# Fitting a minibinder to a DUF4286 protein

The target was a DUF4286 domain-containing protein from Flavobacteriales. Its binding site spanned β-strands, their flanking loops and one side of a helix.

Target sequence: MSIISLTFHSIPSIEAEWKDYVQTTLIQLAENLYDAERYILSEVDSEMINEGSNTNLLLMFANDEKREDFMLNEFENIRERIESKFGDQVLIFKTFLNAMKMRV

The starting design was a 74-residue minibinder: SLEEFIKEFAEENPGKTAKELIEEFAKEAKEKFGIEIDVEEFLSLLVGAEVVLSEESQIAMLNFLLNFAKSLQQ

Folding the sequences together gives this model.
Amino acid sequence: MSIISLTFHSIPSIEAEWKDYVQTTLIQLAENLYDAERYILSEVDSEMINEGSNTNLLLMFANDEKREDFMLNEFENIRERIESKFGDQVLIFKTFLNAMKMRV
Amino acid sequence: SLEEFIKEFAEENPGKTAKELIEEFAKEAKEKFGIEIDVEEFLSLLVGAEVVLSEESQIAMLNFLLNFAKSLQQ
């Protein structure tokens, strides 16, 4: 299972607007990523949160090819939508993960 | 204090991109606080490093950068 971890960091001044965007728009964007086997949308609960908020979207793909297709075909649309609404006020980080083991 | 340093740094660096800010801050953080930051690794995770950051966004970015550096030392 090939995974993308996307972390979105909002600045403090737009935290409420970002949280609303997550619940109305980002969750729907994630629901419509039909090529992902699963997603988990989470609010980050950690000491690394100083000010503002952190949201994590885990996207799980059956294989590396599907993950790569997402990066080529879908990611820019997501990035552009967020940049269009929030500009530099939401920072985006991406990490690639490969599942070693999963208990079901 | 480190919090005051971040605020002052952001005030002194208007019009910087995220990449420029991170590179310059890493130098000063090492000199003044002995903090080692893996800039290459951090930039590899950041989407849109060429975006110009407002002062408030610079403060947010620098706080996140320091938390990133702390997590790698654990």

Every structure and binding effect described here was predicted by a model, and none was measured experimentally. Each mutant was built from, and compared with, the best design so far, called the parent sequence.

## Helix 4 and the loop leading into it

With V52T/F64G, predicted binding fell sharply. Binder Phe64, on helix 4, had rested against target His9 and Phe93, while binder Val52 only grazed target Asp88. The mutant could not be placed reliably. Glycine probably left a hole and loosened the helix, though its effect was not isolated.

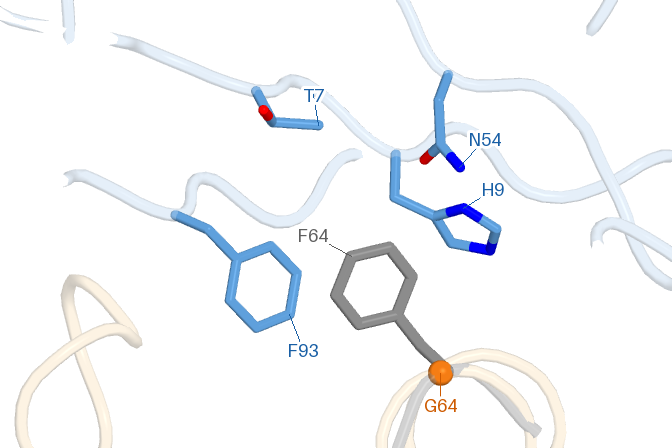
F64G near target His9 and Phe93, with the old side chain in gray, the new residue in orange and the target's residues in blue. Each close-up shows one of several predicted models, with close polar atoms joined by dashes; the description keeps to bonds found in a majority of the models.

The S54Y/E56W form performed far worse in the model than the parent sequence. Binder Ser54 had hydrogen-bonded to target Asp88 through both backbone and side chain, and binder Glu56 had touched target Ile11 and hydrogen-bonded to target Ser13. No dependable pose emerged, perhaps because large aromatic rings fitted poorly at this polar edge.

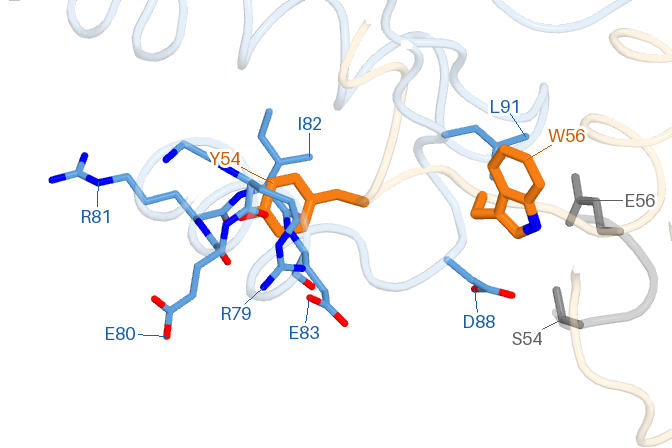
S54Y/E56W laid onto the parent's pose, with target Arg79, Glu83, Asp88 and Leu91.

For L53I, the prediction was weaker binding. In the binder's loop, Leu53 had only brushed target Asp88, whereas isoleucine packed against it. That closer contact did not explain the loss.

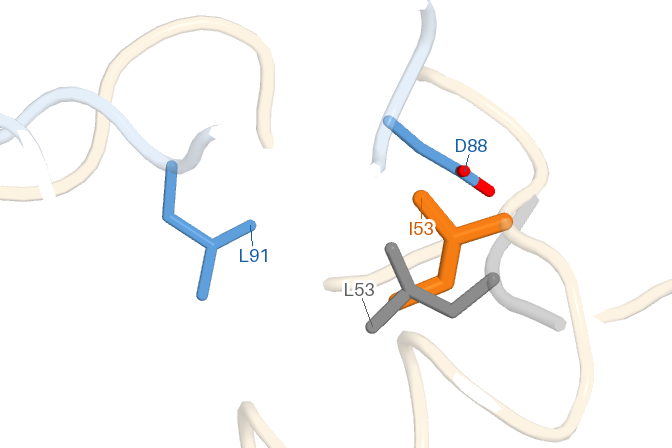
L53I beside target Asp88 and Leu91.

The S54R/E56Q change seemed to hurt modelled binding badly, leaving no convincing pose. Arginine replaced the small hydroxyl that had bonded to target Asp88, and glutamine removed the charge from the binder's partner for target Ser13. Either could have upset these hydrogen bonds.

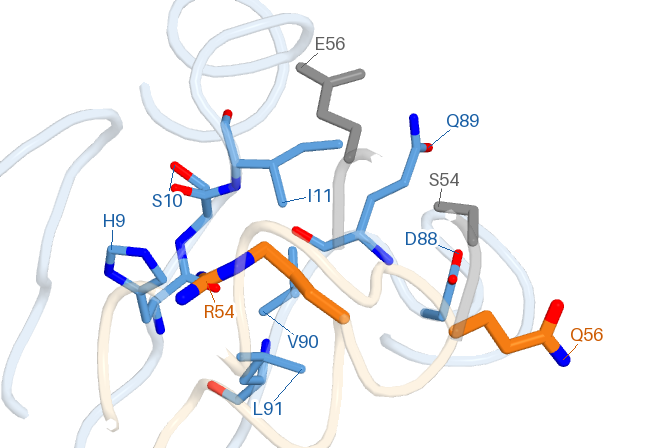
S54R/E56Q laid onto the parent's pose, with target Ile11, Asp88 and Leu91.

The F64S/N67P mutations compromised predicted affinity. The binder gave up the ring that met target His9 and Phe93, along with Asn67, which had hydrogen-bonded to target Asn50 and the backbone of target Met48. Its placement became uncertain, plausibly through lost hydrophobic packing, a proline-distorted helix, or both.

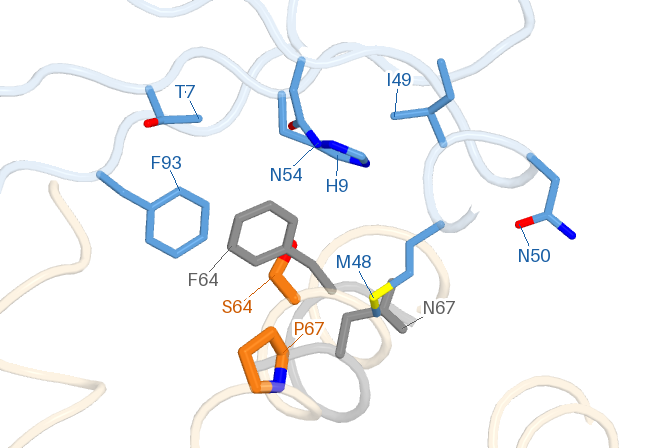
F64S/N67P with target His9, Met48, Asn50 and Phe93.

Taken on its own, M61W appeared to disfavor binding in the model. Binder Met61, on helix 4, had leaned on target Leu91. Tryptophan kept that contact and reached target Phe93, while binder Val51 met target Asp88. The added contacts offered no clear reason for the decline, though the rigid ring may have fitted less comfortably than flexible methionine.

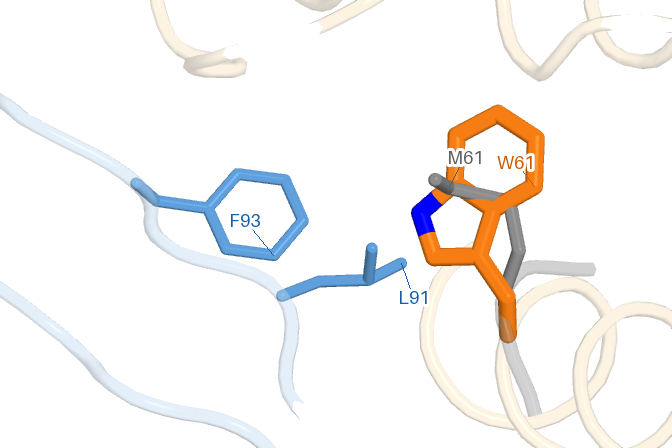
M61W against target Leu91 and Phe93.

## Helices 3 and 4 along the target's strands

After F42V/S57M, computed binding was reduced. Binder Phe42, on helix 3, had touched target Phe93, but valine found no lasting partner. On helix 4, Met57 traded serine's hydrogen bonds to target Asp88 for packing against target Ile11, Gln89, Val90 and Leu91. New packing, here and elsewhere, apparently failed to repay those losses.

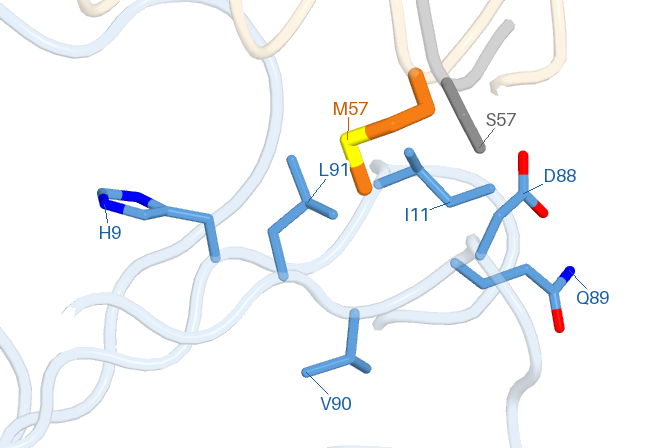
S57M among target Ile11, Asp88, Gln89, Val90 and Leu91.

The L45D/E56H form was predicted to perform far worse than the parent sequence. Binder Leu45, on helix 3, had shared a backbone-to-backbone hydrogen bond with target Lys94, and the mutant had no trustworthy pose. Aspartate may have unsettled that helix, or histidine may have failed to replace glutamate's bond to target Ser13.

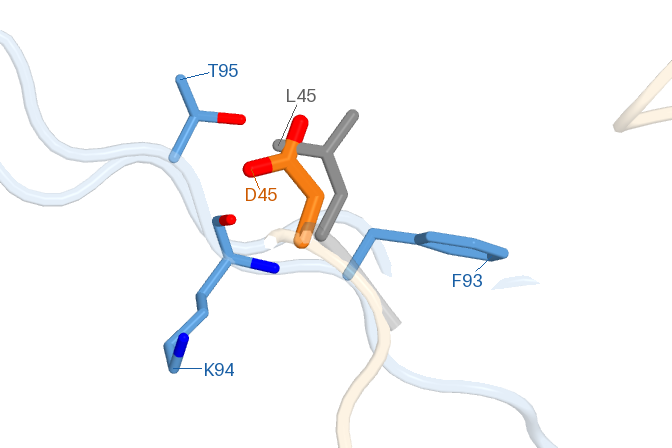
L45D beside target Phe93, Lys94 and Thr95.

For L46F/S71L, predicted binding was down. In the binder's loop, Phe46 retained leucine's contact with target Phe93 and added target Leu91. On helix 4, Leu71 lost serine's contact with target Met48. Crowding by the ring or that lost contact could have been responsible, despite fresh packing elsewhere against target Thr7 and Thr95.

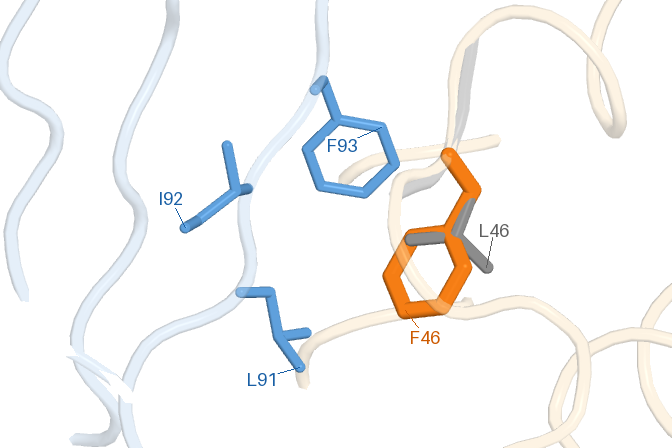
L46F with target Leu91, Ile92 and Phe93.

The A60L change seemed to help modelled binding. Binder Ala60, on helix 4, had reached only target Ile11, whereas leucine spanned target His9, Ile11 and Leu91. The longer nonpolar side chain probably filled space that alanine left open. Binder Val51 also gained contact with target Asp88, while binder Ser71 let go of target Met48. This mutant became the parent sequence.

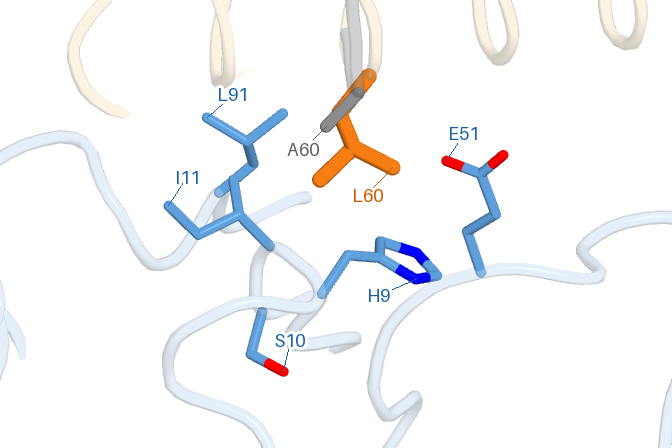
A60L among target His9, Ile11 and Leu91.

The L53N/L60R mutations severely compromised predicted affinity. Binder Leu53 had only skimmed target Asp88 and Leu91, but binder Leu60 had nestled against target His9, Ile11 and Leu91. No reliable complex emerged. A charge in that largely nonpolar patch was a plausible cause, although asparagine may have contributed.

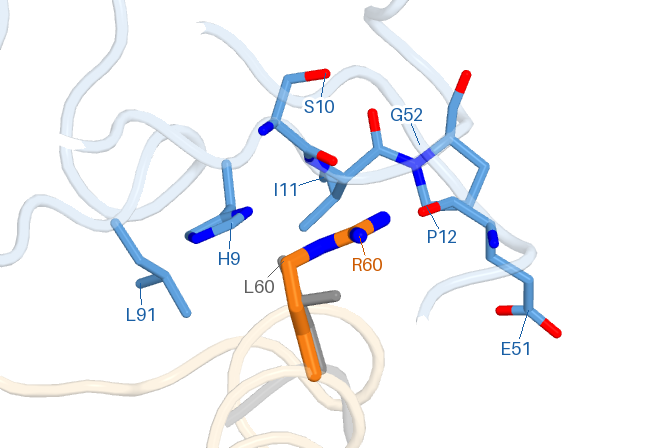
L60R laid onto the parent's pose, with target His9, Ile11, Glu51 and Leu91.

Taken together, L45Q/S54K appeared to favor binding in the model. Binder Gln45 preserved the backbone hydrogen bond with target Lys94. Binder Lys54 lost serine's side-chain bond to target Asp88, but kept the backbone bond and packed against that residue. Attraction between opposite charges may have helped, though neither mutation was tested alone. Both were carried forward.

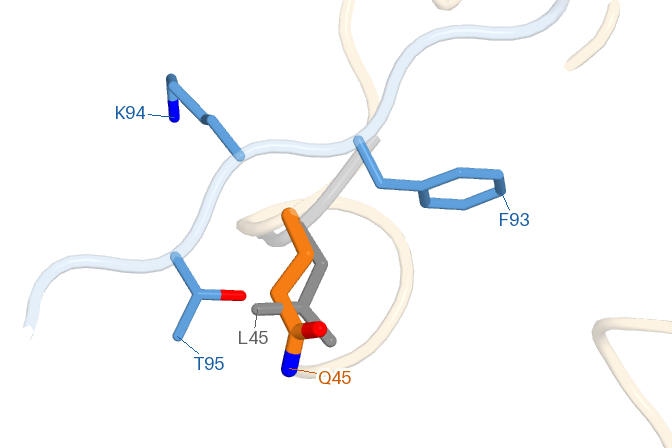
L45Q alongside target Phe93, Lys94 and Thr95.

## Helix 4 and the target's Ile49 loop

After E3K/N63L, predicted binding was essentially unchanged. Binder position 3, on helix 1, made no lasting target contact with either side chain. Binder Asn63 had made none either, and leucine merely grazed target Ile49 and Glu51, while binder Asn67 picked up target Ile49. Both mutated positions seemed peripheral, and the pair was not kept.

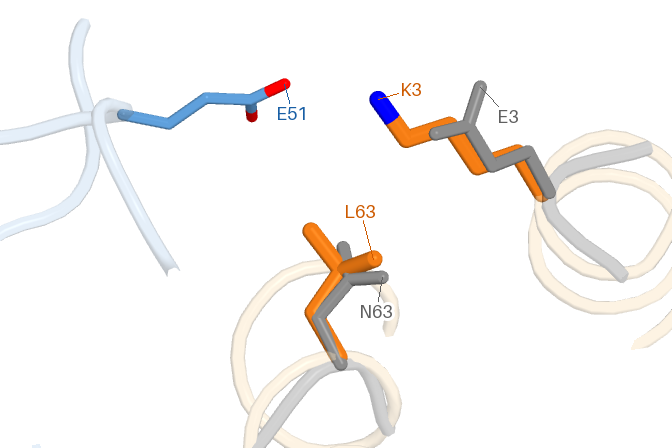
E3K/N63L, shown with target Glu51.

The E36K/F64I form performed better in the model than the parent sequence. Binder Phe64 by then packed only against target His9, whereas isoleucine engaged target His9, Ile49 and Phe93. Binder Met61 also reached target Phe93, and binder Asn67 met target Ile49. Position 36, in a binder loop, had no steady target contact before or after. A snugger fit around the branched side chain seemed likely, but an effect of the charge reversal could not be excluded. Both mutations joined the parent sequence.

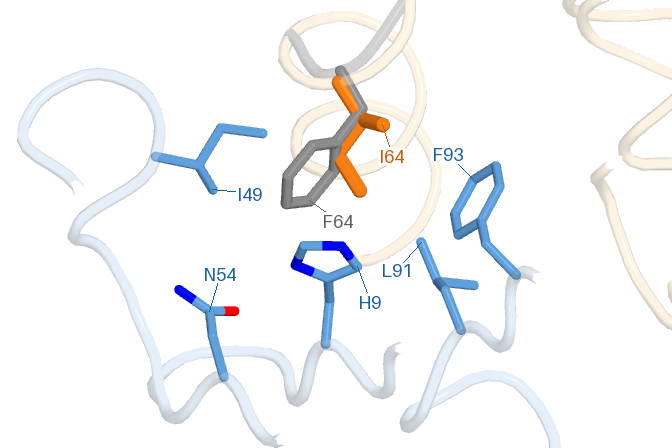
F64I among target His9, Ile49 and Phe93.

## The binder's loop beside target Ile92

For V47W/N67F, the prediction was weaker binding. Binder Val47 had sat among target Phe75, Arg79, Ile92 and Lys94, its backbone hydrogen-bonded to that of Ile92. Tryptophan kept all this and added target Met71 and Phe93, while binder Phe67 touched target Met48 and Ile49 just as asparagine had. The contacts left the decline unexplained, although excess bulk was a possibility.

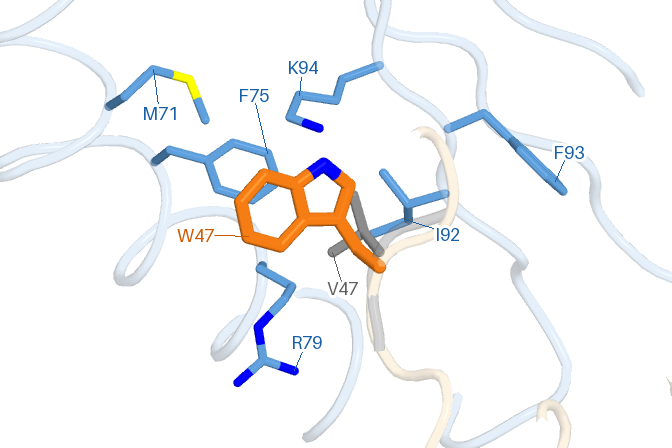
V47W with target Met71, Phe75, Arg79 and Ile92.

The V47T/I64A change seemed to hurt computed binding. Binder Thr47 added a hydrogen bond to the backbone of target Ile92 but lost target Arg79. Binder Ala64 gave up target His9 and Ile49 and scarcely reached target Phe93. Binder Met61 and Asn67 also slipped off target Phe93 and Ile49, respectively. The lost packing probably outweighed the new bond.

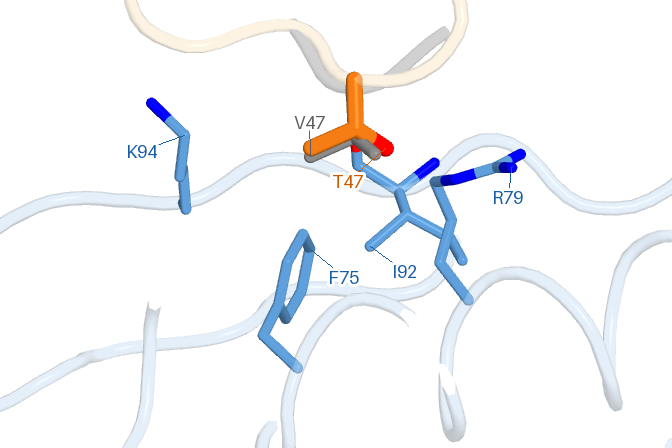
V47T among target Phe75, Arg79, Ile92 and Lys94.

The L46F/L53A mutations greatly compromised predicted affinity. Binder Phe46 again added target Leu91 to its contact with target Phe93, while binder Ala53 lost leucine's light touch on target Leu91. Binder Val51 and Lys54 stopped packing against target Asp88, and binder Met61 left target Phe93, although binder Asn67 gained a hydrogen bond to the backbone of target Met48. Either mutation may have shifted the loop.

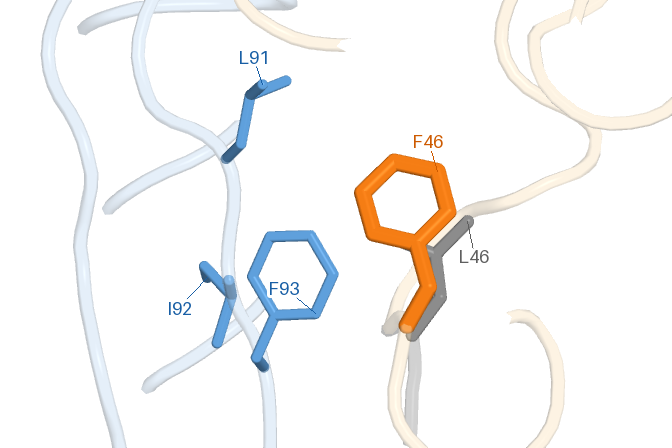
L46F beside target Leu91, Ile92 and Phe93.

## The whole interface

The best design carried E36K/L45Q/S54K/A60L/F64I. It had a confidently modelled interface and was predicted to bind far better than the starting design.

Final sequence: SLEEFIKEFAEENPGKTAKELIEEFAKEAKEKFGIKIDVEEFLSQLVGAEVVLKEESQILMLNILLNFAKSLQQ

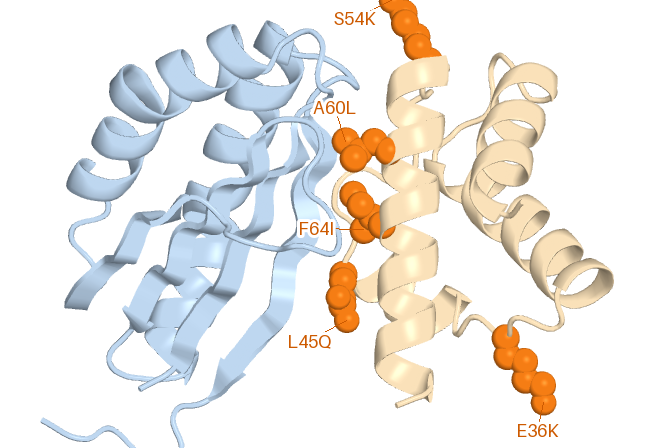
The final complex, with the target in pale blue, the binder in pale orange and the side chains that differ from the start as orange spheres.

The predictions favored a binder that covered target His9, Ile11, Leu91 and Phe93 with medium-sized hydrophobic side chains: leucine at binder position 60, methionine at 61 and isoleucine at 64. Leu60 had the cleanest support, since it helped on its own. Nearby, binder Phe42 and Leu46 met target Phe93, and compact binder Val47 tucked against target Phe75 and Arg79.

The favored polar contacts were backbone hydrogen bonds from binder positions 44, 45 and 47 to target Lys94 and Ile92, with glutamine accepted at 45. Binder Lys54 and Ser57 held target Asp88, and binder Glu56 bonded to target Ser13.

The predictions argued against tryptophan at binder position 61 and isoleucine at 53. With less certainty, because these mutations came in pairs, they also discouraged replacing Glu56 or Ser57, putting a tiny residue at 64 or a charge at 60, placing proline in helix 4, and adding aromatic bulk at 46 or 47. Touching more of the target did not reliably improve predicted binding.